# Changing a nanobody against a PepSY domain-containing protein

The target is a PepSY domain-containing protein from Actinomycetota, possibly just one domain of it.

Target sequence: MFEAVEFIEIQEEGRPNPTPSERVLGTFADEQEAVAVGRAAKDQFHSEGRAEYAWWVVRNQGAQLANWIADSSNNQEFVLDLRTGQLVEVE

Starting nanobody (VHH): QVQLVESGGGLVQAGGSLRLSCAASGSISSFLRVGWYRQAPGKQRELVAAITSKGNLKYADSVKGRFTLSRDNAKNTVYLQMNSLKPEDTAVYYCNVIKDRFYWGQGTQVTVSS

The predicted pose of the binder on its target:
């Protein structure tokens, strides 16, 4: 089973390493469905204009891989290239 | 997991210089981005300087020409050379990397007196 998960870090003064919030978006038999749900959550995060640090993963049997990483404070994103299995900068 | 340890902060007179260091537990050549953020009292954390794995280098406008980001891949260390320091540069400076998520150091205090 594949699990789509959202992590958001809210930076607070005096807390150098805040624990990110974790939200399970759903569990799916199909990996592509988990990926699509994660992408929709990422797109919603962007539409809200949040200046936060976030990443979205797909988990399977304890293994997880980030599919998107967003630093909205600097308009920078990284997306998983499914052909190589590596995160790449979005231009 | 990535652990980051900053050093080199302290108290310095305006116009002075400091060099910050950040030692990483993993290979910094595998990171998507390495860099530095800072947070002054009552302000949001802001990017100071960063470099991506493709070599794309970015500085905040307020520090351009005064600060220089560099790295030593063999030592897994990232440096921030801070010259011509101003009281406005007073902040806690955090080493930051992106690998599979965001990782932060504990921060090092930089205080610039007039």
């Amino acid at each position: 089973m594949f699990e789509a998960v959202e992590f958001i870090e809210i930076q607070e003064e005096g807390r150098p390493n805040p624990t990110p919030s974790e939200r399970v978006l759903g569990t799916f038999a199909d990996e592509q469905e988990a990926v699509a749900v994660g992408r929709a959550a990422k797109d919603q995060f962007h539409s809200e204009g949040r200046a936060e640090y976030a990443w979205w993963v797909v988990r399977n049997q304890g293994a997880q891989l980030a599919n998107w990483i967003a630093d909205s404070s600097n308009n920078q994103e990284f997306v998983l290239d499914l052909r190589t299995g590596q995160l790449v900068e979005v231009e | 997991q990535v652990q980051l340890v900053e050093s080199g902060g302290g108290l310095v007179q305006a116009g002075g210089s400091l060099r910050l260091s950040c030692a990483a537990s993993g290979s910094i050549s595998s990171f998507l981005r390495v860099g530095w953020y800072r947070q002054a009292p009552g302000k949001q954390r802001e990017l100071v300087a960063a470099i991506t794995s493709k070599g794309n280098l970015k500085y905040a406008d307020s520090v351009k020409g005064r600060f220089t980001l560099s790295r030593d891949n063999a030592k897994n260390t990232v440096y921030l050379q801070m010259n011509s320091l101003k009281p406005e540069d007073t902040a806690v400076y955090y080493c930051n990397v992106i690998k599979d998520r965001f990782y932060w150091g504990q921060g090092t205090q930089v205080t610039v007196s007039s």

The site lies mostly on strands, where target Y53, W55, I69, F78 and L87 offer hydrophobic surface among polar E9, D71, Q76 and E89. Neighbouring loops complete it. Numbering is sequential along each chain and follows no antibody scheme.

All structures and binding outcomes here are computed predictions, not measurements. Each step makes one change to the current lead, the best binder so far, which at first is the starting nanobody.

## K to Y at position 58

Binder K58, in CDR2, only grazes target N74. With tyrosine, predicted binding drops sharply. Y58 finds no steady partner, and binder L47 and Y94 lose their packing on target N74 and P16. New contacts form elsewhere, suggesting an unfavorable shift of the whole binder.

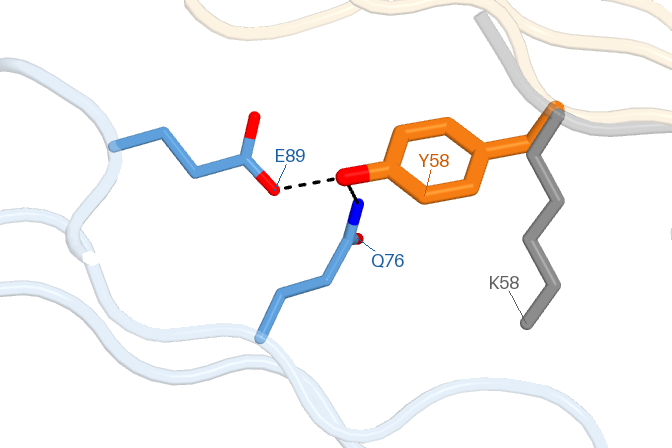
K to Y at position 58 near target Q76 and E89, with the old binder laid onto the new pose (old side chain gray, new orange, target blue). Throughout, dashed lines are the polar contacts of just the one model drawn; the description keeps to bonds found in a majority of the models.

## R to K at position 101

Binder R101, in CDR3, forms a salt bridge with target E9 and rests against W55. Lysine seems to diminish predicted affinity. It keeps the packing but loses the bridge, so positive charge alone is probably not enough.

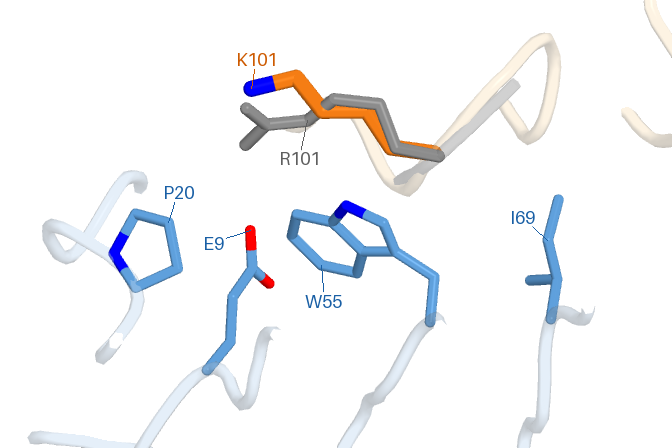
R to K at position 101, with target E9 and W55.

## R to Q at position 33

Binder R33, in CDR1, makes a salt bridge to target D71 and a hydrogen bond to Q76. Against glutamine, the advantage in modelled binding goes to the current lead. Q33 merely brushes target N74, and is probably a poor substitute for arginine's long side chain and broad guanidinium tip.

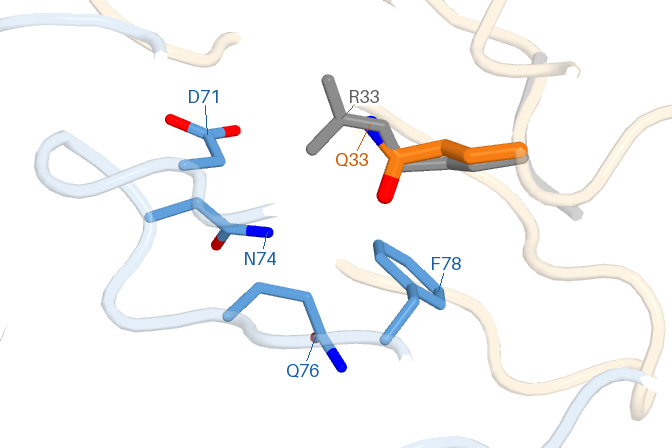
R to Q at position 33, with target D71, N74 and Q76.

## K to G at position 58

This step removes the side chain of binder K58, which lightly touches target N74. Binding falls steeply, per the model. No reliable pose emerges. Glycine may loosen the local backbone, as the faint original contact hardly explains the loss.

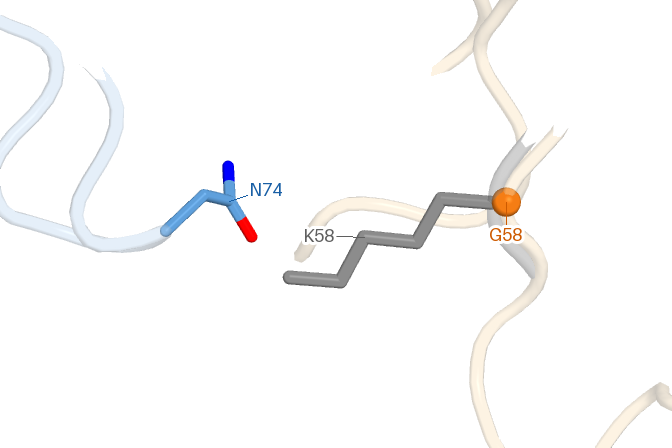
K to G at position 58 near target N74, with the variant laid onto the earlier design's pose.

## T to I at position 52

Binder T52, in CDR2, skims target Q76 and E89. Isoleucine appears to diminish predicted affinity greatly. The model cannot place the variant with confidence, perhaps because a wholly nonpolar side chain suits these polar neighbours poorly.

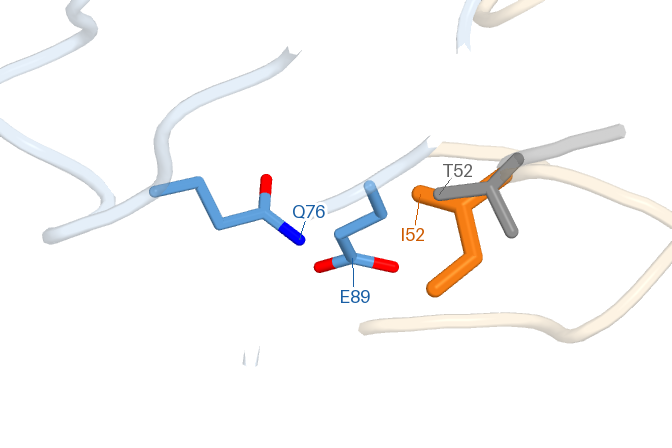
T to I at position 52, with target Q76 and E89.

## D to F at position 100

Binder D100, in CDR3, makes glancing contact with target W55, A66, I69 and L87. Compared with phenylalanine, the current lead has the advantage in predicted binding. F100 packs against target L80 and L82 and makes a backbone hydrogen bond to N67, while binder L32 moves from target F78 to L80. That rearrangement may cost more than the added packing returns.

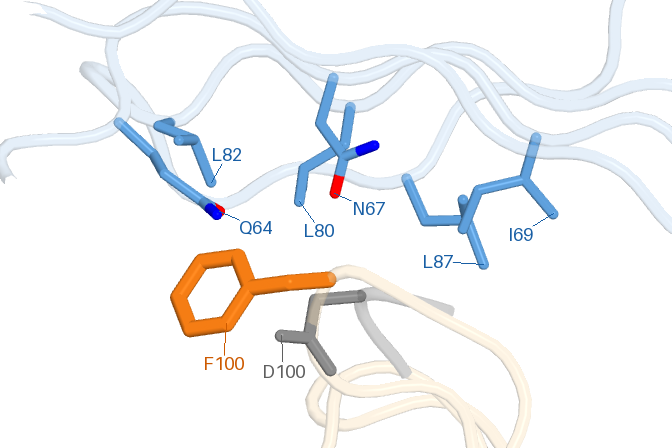
D to F at position 100, with target N67, L80 and L82.

## R to W at position 101

Tryptophan replaces binder R101, the partner of target E9 and W55. Computed binding drops a long way, and the pose becomes uncertain. A bulky neutral ring cannot form the salt bridge and may not fit the space.

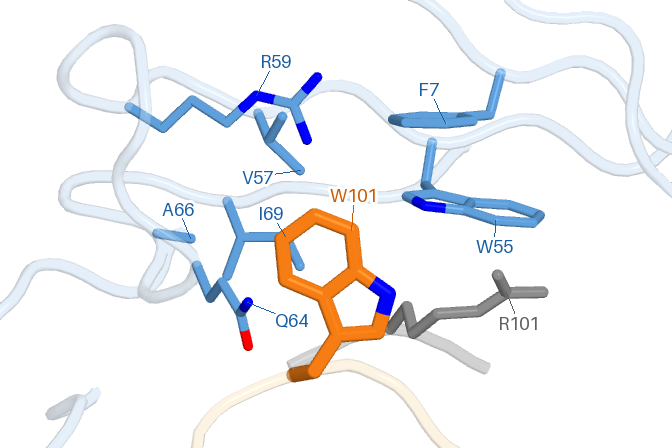
R to W at position 101, with target W55, V57 and I69.

## R to K at position 33

This change keeps the charge of binder R33, which bonds to target D71 and Q76. Lysine seems to lower modelled affinity. K33 retains both the salt bridge and the hydrogen bond, so the contacts do not explain the preference for arginine.

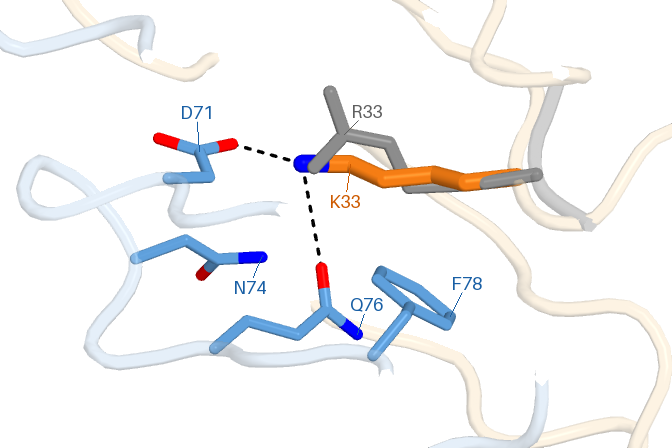
R to K at position 33, with target D71, Q76 and F78.

## R to I at position 101

Binder R101 pairs with target E9 and lies against W55. Between isoleucine and the current lead, predicted binding favors the lead by a wide margin. The variant has no dependable pose. Lysine, tryptophan and isoleucine together suggest that this position needs both arginine's charge and its reach.

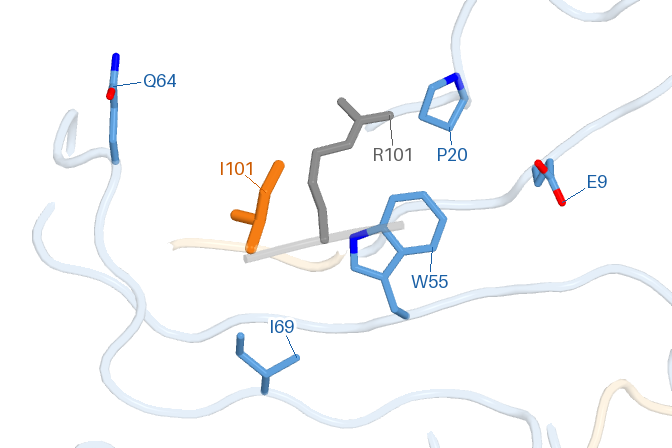
R to I at position 101, with target E9, W55 and I69.

## F to V at position 102

Binder F102, in CDR3, nestles among target Y53, W55, I69, A70 and D71. With valine, binding drops heavily in the model, which settles on no convincing pose. Valine is hydrophobic but probably too small to fill the ring's place.

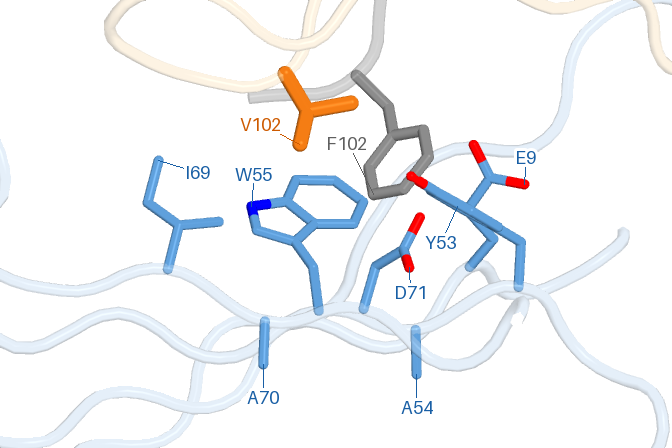
F to V at position 102, with target Y53, W55 and I69.

## F to S at position 102

Serine takes the place of binder F102 in the patch around target Y53, W55 and I69. It appears to weaken predicted affinity severely. The variant docks without confidence, plausibly because a small polar group leaves this hydrophobic surface uncovered.

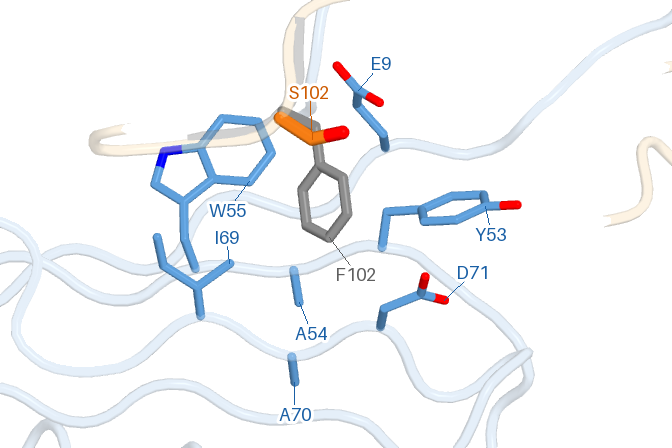
F to S at position 102 near target Y53, W55 and I69, with the variant laid onto the earlier design's pose.

## K to T at position 58

Binder K58 just reaches target N74. Set against threonine, the current lead wins on computed binding. T58 has no lasting target contact, though binder R45 and D100 gain hydrogen bonds to target P16 and N67. Why lysine outperforms tyrosine, glycine and threonine is unclear from its slight contact.

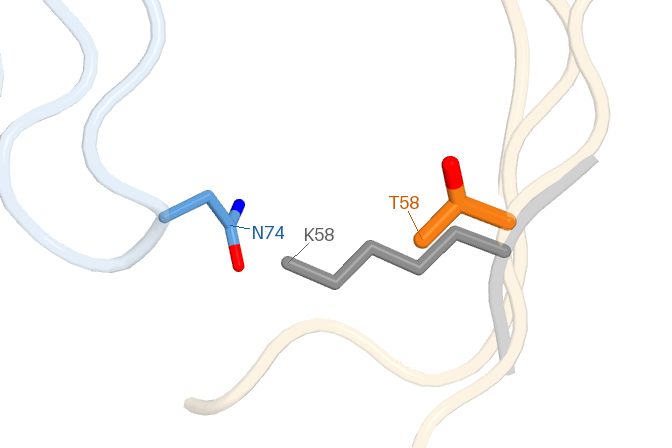
K to T at position 58, with target N74.

## T to R at position 52

Binder T52 sits at the edge of target Q76 and E89. With arginine, predicted binding falls sharply, and no trustworthy pose remains. Although its charge complements the nearby glutamate, arginine may be too long for this spot.

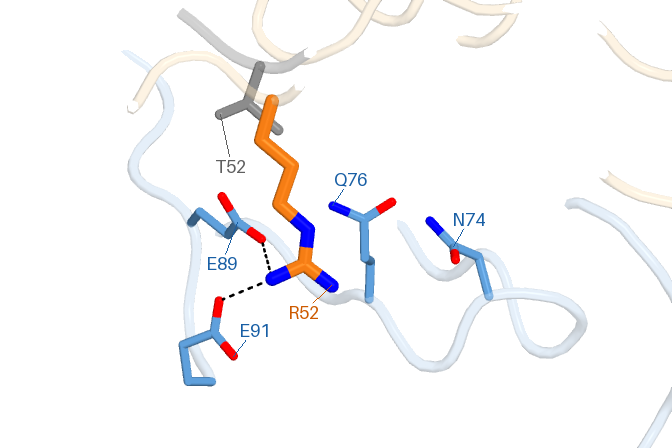
T to R at position 52, with target Q76, E89 and E91.

## L to D at position 32

Binder L32, in CDR1, packs against target F78 and L87. Aspartate seems to enhance predicted affinity, and this variant becomes the current lead.

D32 itself holds no steady target contact, and binder R33 loses its salt bridge to target D71. However, binder F31 now leans on target Q86, while binder Q44 and S53 gain hydrogen bonds to target E52 and the L87 backbone, respectively. The benefit is probably indirect, with the removal of leucine letting neighbouring loops settle differently.

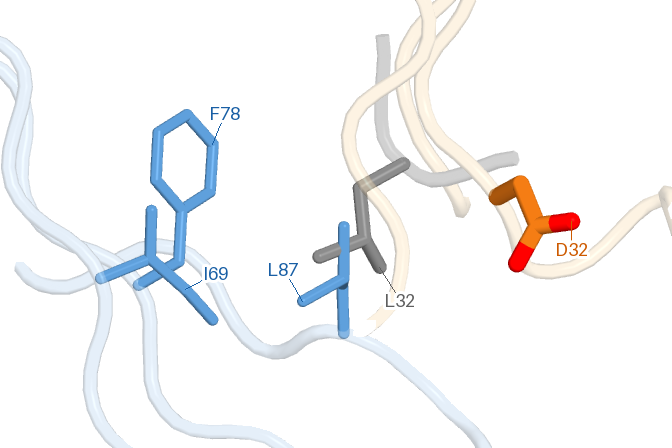
L to D at position 32, with target I69, F78 and L87.

## F to A at position 102

In the lead carrying D32, binder F102 still contacts target Y53, W55, I69, A70 and D71. Against alanine, the current lead holds a large advantage in modelled binding. As with valine and serine, no clear pose emerges, suggesting that the ring anchors the interface.

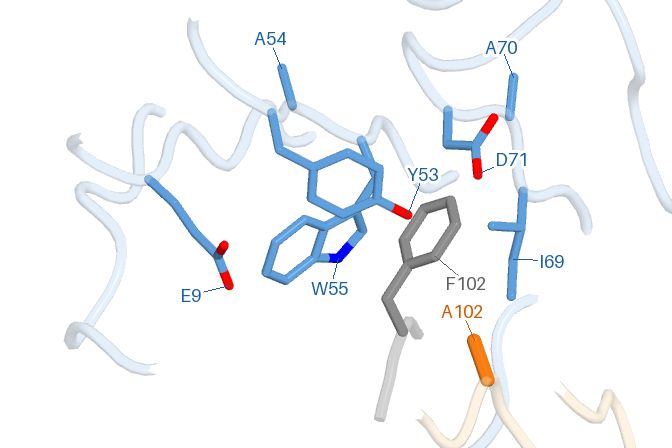
F to A at position 102, with target Y53, W55 and I69.

## T to N at position 52

Binder T52 has no steady target contact in the current lead. With asparagine, binding rises, per the model, and the change is carried forward alongside D32.

N52 hydrogen-bonds to target E89. Binder F31 adds packing on target T84 and a backbone-to-backbone hydrogen bond with L87. Binder S53 trades packing on target L87 for Q86, and binder Q44 loses its bond to target E52. A compact amide plausibly suits this spot better than isoleucine or arginine, although those were tested without D32.

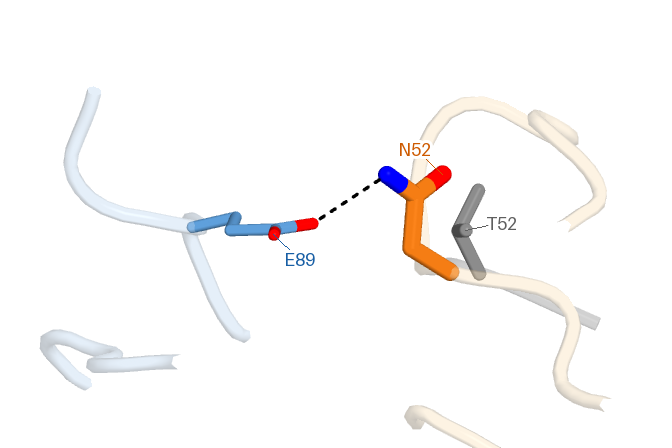
T to N at position 52, with target E89.

## S to N at position 53

Binder S53, in CDR2, sits against target Q86 and hydrogen-bonds to both it and the L87 backbone. Asparagine seems to cut predicted affinity drastically. N53 only grazes target Q86, and binder F31 loses its packing on target T84, G85 and Q86, though binder D32 picks up contacts with target L87. The larger side chain probably disrupts a close fit.

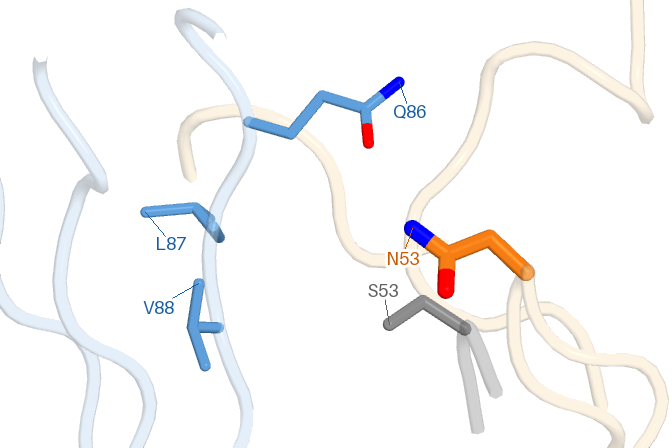
S to N at position 53, with target Q86, L87 and V88.

## The resulting design and what the target wants

The best design combines L to D at position 32 with T to N at position 52, and is predicted to bind far better than the start, with a confidently modelled interface.

Final sequence: QVQLVESGGGLVQAGGSLRLSCAASGSISSFDRVGWYRQAPGKQRELVAAINSKGNLKYADSVKGRFTLSRDNAKNTVYLQMNSLKPEDTAVYYCNVIKDRFYWGQGTQVTVSS

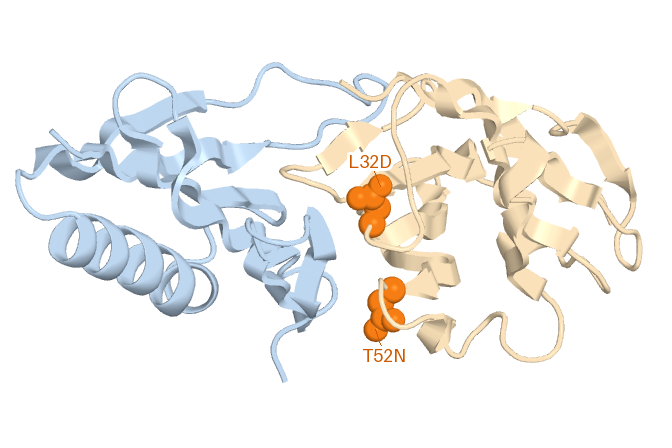
The whole final complex, with the target pale blue, the binder pale orange and the changed side chains at positions 32 and 52 as orange spheres.

The predictions favor a CDR3 with a large aromatic side chain at 102, covering target Y53, W55 and I69, and arginine at 101, reaching target E9. Binder I98 and framework residues including Y37, R45 and W104 also make contacts, but were not varied.

Along target T84 to E89, the predictions favor compact polar side chains: asparagine at binder position 52 and serine at 53, with binder F31 packing nearby. Aspartate is preferred over leucine at 32, apparently indirectly. Arginine is favored at 33 and lysine at 58, which hydrogen-bond to target Q76 and N74, respectively, in the final design.

On these predictions, avoid shrinking position 102, replacing the basic residues at 33, 58 and 101, or placing isoleucine or arginine at 52, asparagine at 53 or phenylalanine at 100.